Interviewer: The target is the anti-sigma factor antagonist from Nitrospinota: MASQGIEIAKANNNGIVSLSLKGYMDMNSSPDVREVLTQHFGGGTKAIIVDLSEVPYIDSSGIATLVEGLQWSHSSEKKFRLVGLTPTVKDIFEIARLLQVFEVFGTLEEATQGV

The starting nanobody, numbered sequentially, is: QVQLVESGGGLVQPGGSLRLSCAASGFLPGLFRFFAMGWFRQAPGQGLEAVAAISGDGGSTYYADSVKGRFTISRDNSKNTLYLQMNSLRAEDTAVYYCAADSHPDYIRGGQPYYWGQGTLVTVSS

This is the structural model for those sequences.
């Protein structure tokens, strides 16, 4: 399917921004995710949590977007955390040696601790 | 803070060579390899031109038609450094050269990369 986007649900709880993604993170959808991420690195944001539990696949473009978010968060002293890697995405992260790069959690509750 | 700092510019005669370097700092350890990099230039009175680009792992390169066969882009991820070897220089290569980086390679070739250096002047003159 050539034109399928990604659904992005946003929540902000006291400076903890969560982005729940549904769909593929690929060349077609990653610009939309990037745009949303850039909107939330300013202001009083303390942490950005990206929920990947409904993301069945990620390619190099999607990885690039998450890496960019991590680097932006580091530069602005904000936390950047991932939740709910699906089995395929987890395998891709392992091959690319990204599991030790990101803070990864099983649940949103776990990802909000210590923020 | 990510910083990109260019060096190696200067005055050179037509037909000569220069090697530009771009030292990157402020990337999280191990992340430099995920950022595509490129060289842009701006000649006096002209817009910004994408000159060359290289993928994070160095496996893919792009060159503007005006520099193909004369310029070589490369990177050393162990030193967080990008290079541009410029051979057979011509007067039209005179420009300020900028190092740039973005995790999305399309932003290097056809977009606006997120990170920019301050530029280094290259003057090609007899």
């Amino acid at each position: 399917m050539a034109s399928q986007g990604i659904e992005i649900a946003k929540a902000n709880n006291n400076g903890i921004v969560s982005l729940s993604l549904k769909g593929y993170m690929d060349m077609n959808s990653s610009p939309d995710v990037r745009e949303v991420l850039t909107q939330h690195f300013g202001g009083g944001t303390k942490a950005i949590i990206v929920d990947l539990s409904e993301v069945p696949y990620i390619d190099s473009s999607g990885i690039a977007t998450l890496v960019e978010g991590l680097q932006w968060s580091h530069s602005s002293e904000k936390k950047f955390r991932l939740v709910g890697l699906t089995p395929t995405v987890k395998d891709i992260f392992e091959i690319a040696r990204l599991l030790q790069v990101f803070e990864v959690f099983g649940t949103l509750e776990e990802a909000t601790q210590g923020v | 803070q990510v910083q990109l700092v260019e060096s190696g510019g200067g005055l050179v005669q037509p037909g000569g060579s220069l090697r530009l370097s771009c030292a990157a700092s402020g990337f999280l350890p191990g992340l430099f390899r995920f950022f595509a990099m490129g060289w842009f230039r701006q000649a006096p009175g002209q817009g910004l031109e994408a000159v060359a680009a290289i993928s994070g792992d160095g496996g893919s390169t792009y060159y503007a038609d005006s520099v193909k066969g004369r310029f070589t882009i490369s990177r050393d991820n162990s030193k967080n450094t990008l290079y541009l070897q410029m051979n057979s220089l011509r007067a039209e290569d005179t420009a300020v050269y900028y190092c740039a980086a973005d995790s999305h390679p399309d932003y290097i070739r056809g977009g606006q990369p997120y990170y920019w250096g301050q530029g280094t002047l290259v003057t090609v003159s007899s």

All structures and outcomes here are computed, not measured.

What does binder mutation R109L do in the first trial?

Designer: It ranks about level with the start, which remains the reference, our best design so far. Neither side chain at this CDR3 position keeps contact with the target.

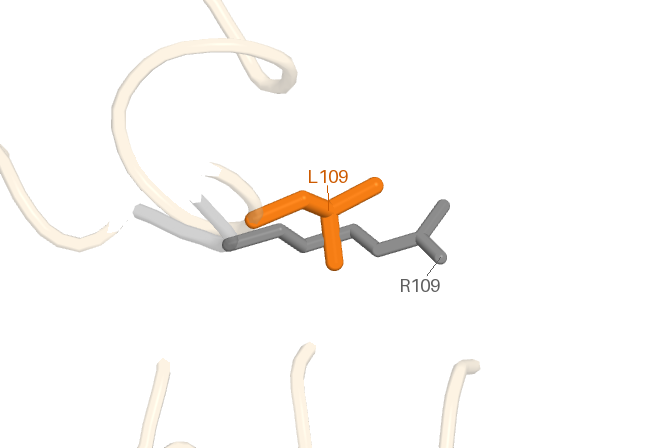
R109L, with the old side chain gray and the new orange; target residues, blue in close-ups, are too distant to appear. Each close-up shows one of several predicted models, with close polar atoms joined by dashes; the discussion ignores those that don't recur across predictions.

Interviewer: What about H104F, P105R and D106E in CDR3?

Designer: Together they rank worse. H104 lies against target A64 and hydrogen-bonds to T65; phenylalanine lacks its polar atoms and keeps neither contact. Binder S103 also loses its bond to the target's A64 backbone, while R105 only grazes target M27.

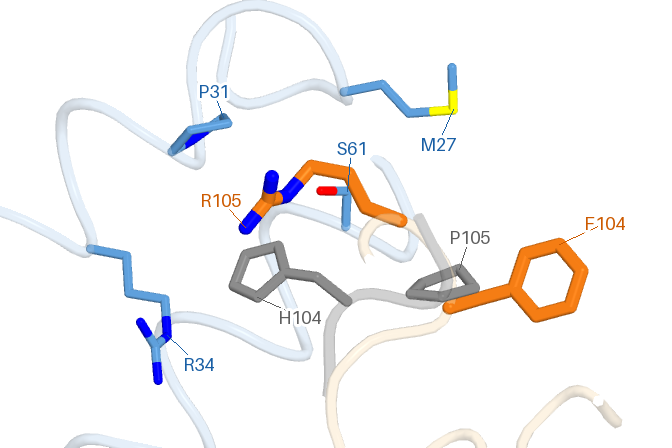
H104F and P105R near target M27, P31, R34 and S61, with the old binder laid onto the new pose.

Interviewer: And P105R with I108L and Y114F?

Designer: This set outperforms the start in silico and becomes the reference. Without its hydroxyl, binder residue 114 shifts from target W72 to F41, while R105 and L108 make no lasting contact. Other contacts come and go, so no single mutation earns the credit.

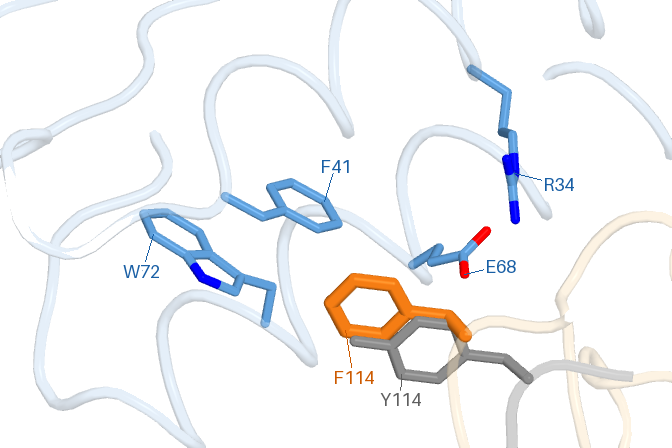
Y114F with target R34, F41, E68 and W72.

Interviewer: How does F35L, in CDR1, fare?

Designer: It ranks far worse. The ring rests against target V67, E68 and Q71, and leucine holds none of them, probably because it lacks the reach and flat face to cover that helix.

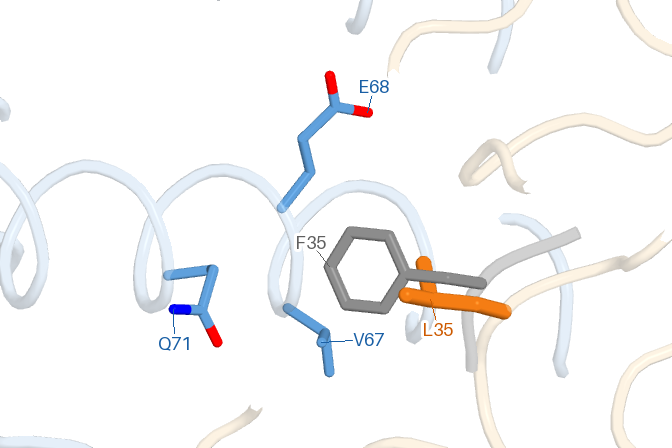
F35L beside target V67, E68 and Q71.

Interviewer: What happens with F34V, D102G and H104G?

Designer: They rank better and form the new reference. V34 keeps target I63, A64 and V67 but releases L98. G102 gives up a salt bridge to target R34, yet removes a negative charge near target E68. G104 leaves target P31, and binder S103 now meets target S61. Smaller residues may let the loops settle differently, though their effects aren't separated.

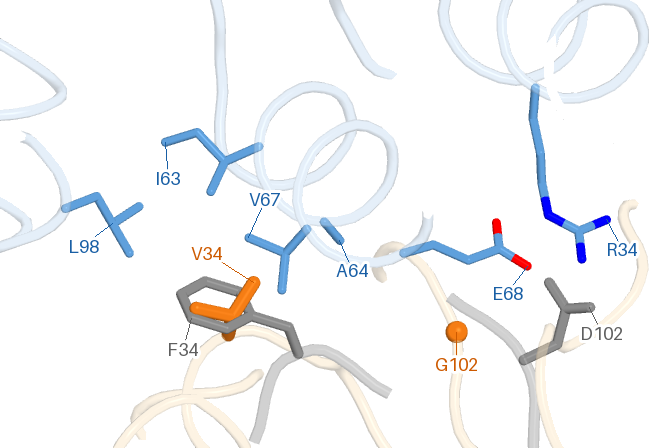
F34V and D102G with target R34, I63, A64, V67, E68 and L98.

Interviewer: Suppose V34F, R109L and F114Y come together?

Designer: That trial underperforms heavily in silico. F34 trades target A64 for A96 and L98, Y114 loses target A64 and T65, and L109 no longer brushes target N28. Binder F35 leaves target A64 too, so poorer coverage there may contribute.

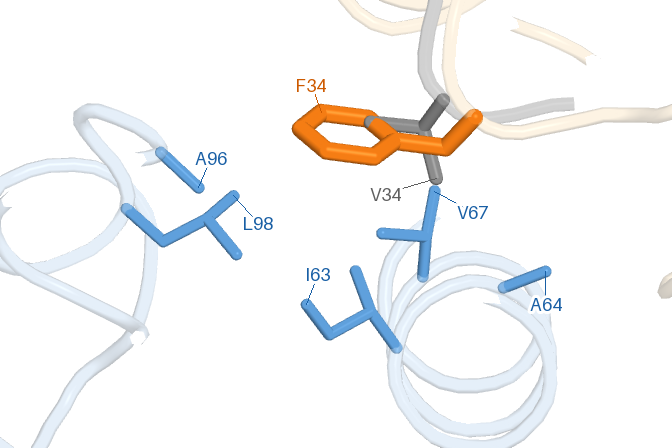
V34F among target I63, A64, V67, A96 and L98.

Interviewer: And R33H, S103M and F114R?

Designer: They rank far worse. In the reference, R33 bonds to the target's A96 backbone, S103 touches target S61, and F114 covers target R34, A64, T65 and E68. The variant can't be placed reliably, so its contacts offer no explanation.

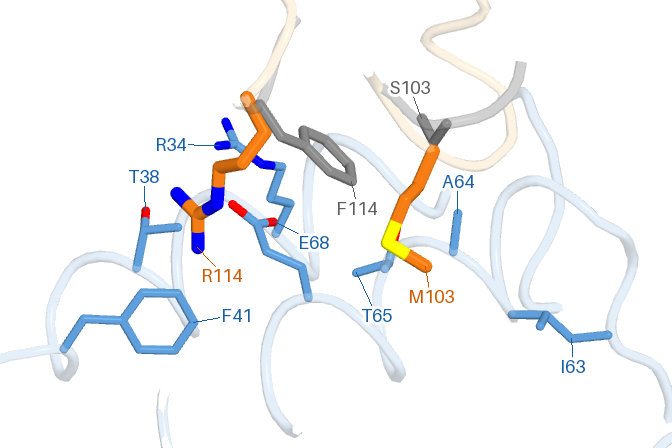
F114R and S103M laid onto the earlier design's pose, near target R34, A64, T65 and E68.

Interviewer: What of F27L, V34I and F114Y?

Designer: The result is a far worse rank, which the contacts don't explain. L27 skims target Q71 as before, I34 keeps valine's partners, and Y114 even adds a hydrogen bond to target T65.

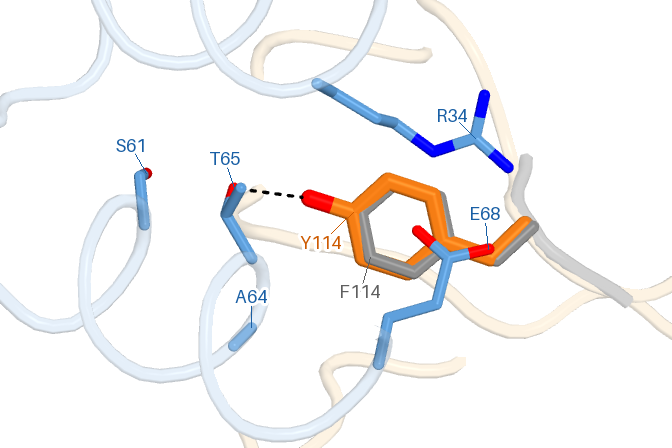
F114Y with target R34, S61, A64, T65 and E68.

Interviewer: How do V34F, Q112R and F114Y compare?

Designer: They underperform the reference in silico. F34 exchanges target A64 for L98, R112 just reaches target R34, and Y114 leaves its patch for target F41. As in the earlier trial containing V34F, binder F35 loses target A64, which may matter.

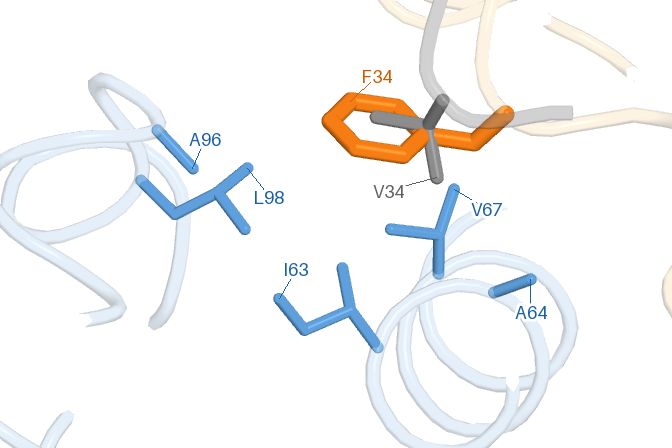
V34F beside target I63, A64, V67, A96 and L98.

Interviewer: What does R109L alone do on this reference?

Designer: Here it ranks far worse, although it is neutral on the starting design. Losing a glancing contact with target N28 hardly explains that. The lesson is that a mutation's effect can depend on the surrounding sequence.

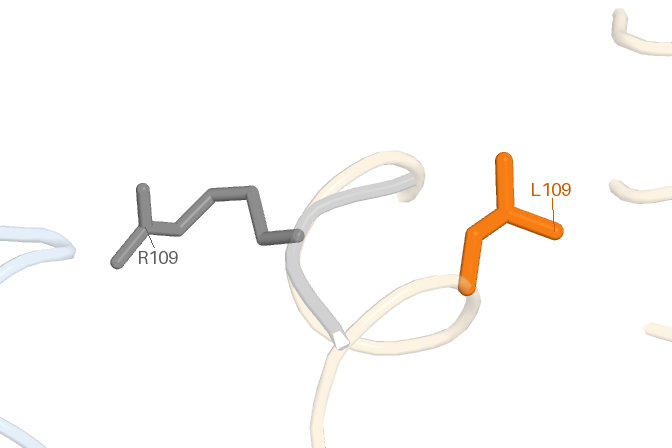
R109L, with the old binder laid onto the new pose and no target residue near enough to draw.

Interviewer: And F35H?

Designer: It underperforms by a wide margin in silico. Phenylalanine sits against target A64 and V67, which the smaller, more polar histidine scarcely reaches. Together with F35L, this suggests a need for a large nonpolar ring.

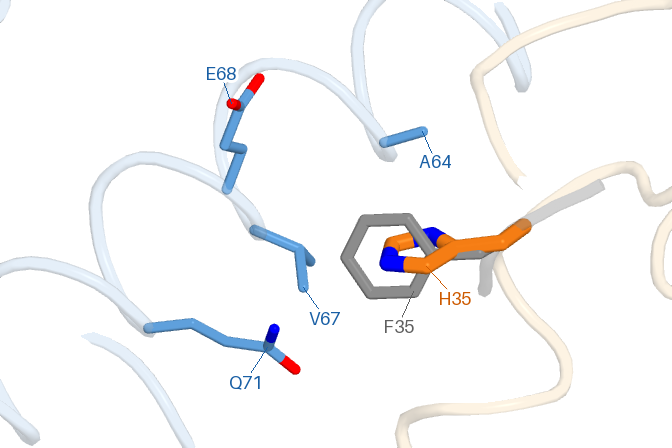
F35H with target A64, V67, E68 and Q71.

Interviewer: What about D106E by itself?

Designer: It ranks better and is carried forward. Neither acid holds a target contact, but neighbouring R105 now lies against target M27 and P31 and hydrogen-bonds to the M27 backbone. The longer side chain may act indirectly, by adjusting CDR3. Its earlier appearance in a worse-ranked trio was no guide to this.

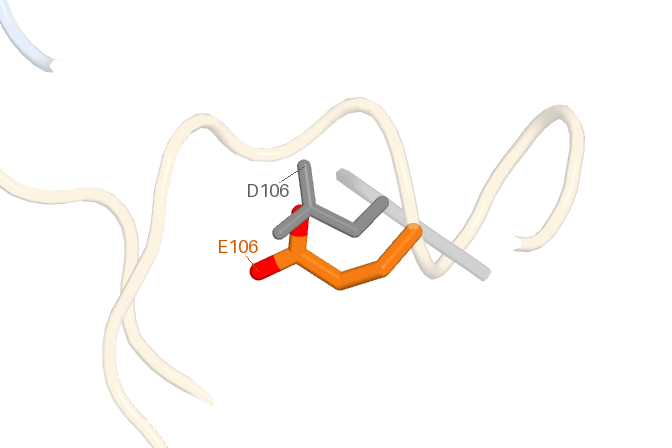
D106E, with no target residue near enough to draw.

Interviewer: How does L28V in CDR1 do?

Designer: Its rank is far worse. L28 nestles against target L70, Q71 and H74, with a backbone hydrogen bond to Q71. Shorter, beta-branched valine may not fill that space, but the variant has no dependable pose to confirm this.

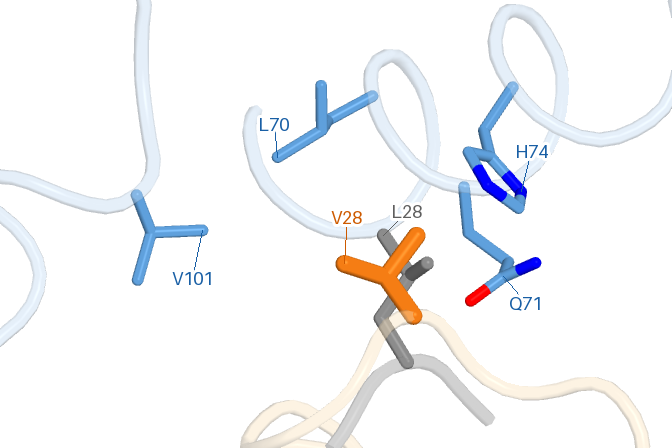
L28V with target L70, Q71, H74 and V101.

Interviewer: Then R33Y, R105M and F114Q?

Designer: They underperform sharply in silico. Y33 retains the bond to target A96, but M105 loses target M27 and P31, and Q114 keeps only target R34. Binder E106 gains target M27 and S61, apparently too little to compensate.

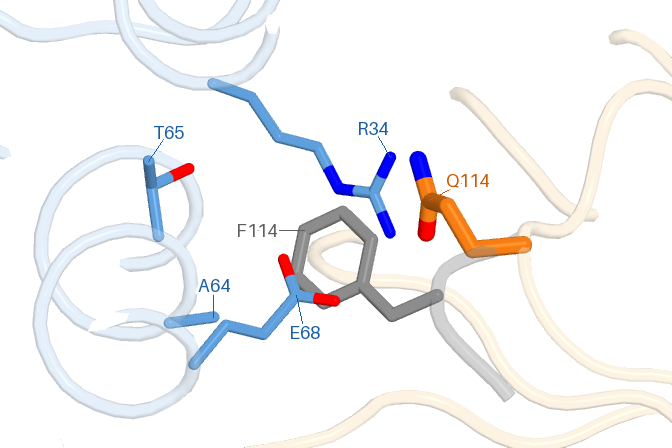
F114Q with target R34, A64, T65 and E68.

Interviewer: What comes of G26N, F35L and Y115H?

Designer: This trial ranks far worse, and its placement is uncertain. In the reference, G26's backbone bonds to target Q71, F35 covers target A64 and V67, and Y115 grazes target E68 and Q71. F35L is a plausible cause, given its earlier result alone, but the others may contribute.

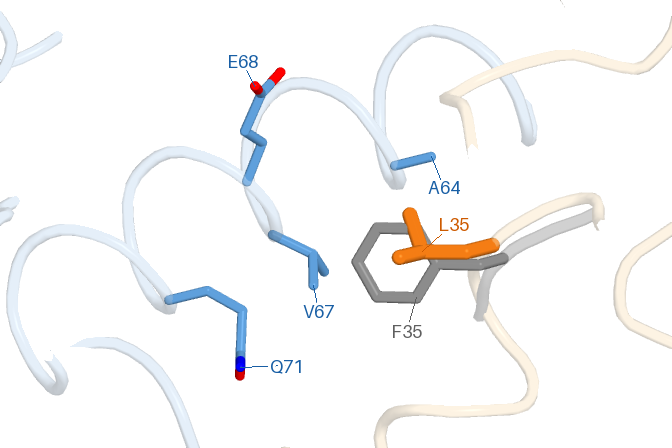
F35L near target A64, V67, E68 and Q71.

Interviewer: And R33S, S103R and R109N?

Designer: They rank far worse than the reference. S33 and N109 lose the arginines' hydrogen bonds to target A96 and N28. R103 touches target P31 and S61 but brings positive charge near target R34, and binder R105 loses its bond to target M27. Both repulsion and lost bonds could be responsible.

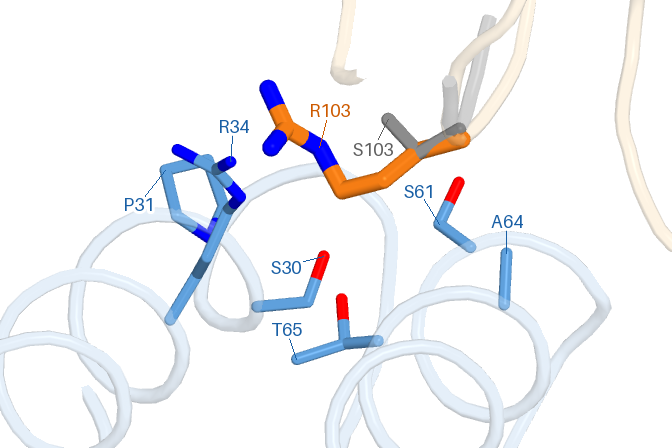
S103R among target S30, P31, R34, S61, A64 and T65.

Interviewer: Which design is best overall?

Designer: The one carrying F34V, D102G, H104G, P105R, D106E, I108L and Y114F. It ranks far better than the start, with a confidently predicted interface: QVQLVESGGGLVQPGGSLRLSCAASGFLPGLFRVFAMGWFRQAPGQGLEAVAAISGDGGSTYYADSVKGRFTISRDNSKNTLYLQMNSLRAEDTAVYYCAAGSGREYLRGGQPFYWGQGTLVTVSS

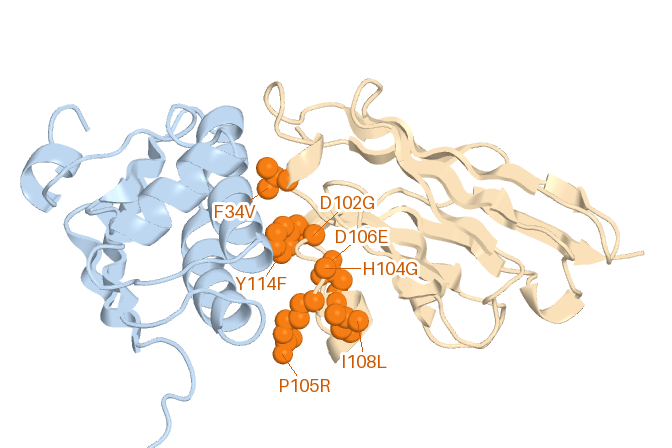
The final complex, with the target pale blue, the binder pale orange and the mutated side chains as orange spheres.

Interviewer: What does this target want from a binder?

Designer: The predictions favor nonpolar coverage of the target's helical surface from I63 to H74, supplied in CDR1 by L28, L31, V34 and F35. Single mutations support leucine at 28 and phenylalanine at 35 most directly. Hydrogen bonds frame that patch, from the binder's G26 and L28 backbones to target Q71, and from binder R33 to the target's A96 backbone.

In CDR3, they favor phenylalanine at 114 against target R34, A64, T65 and E68, and small residues at binder positions 102 to 104, although that evidence comes from combined mutations. Binder R105, L108 and R109 engage the target's M27 and N28 loop, with E106 apparently helping indirectly.

They disfavor shrinking binder L28 or F35 and replacing R109 in this version of CDR3. More tentatively, they weigh against enlarging binder V34, putting polar groups at binder position 114, or bringing positive charge close to target R34.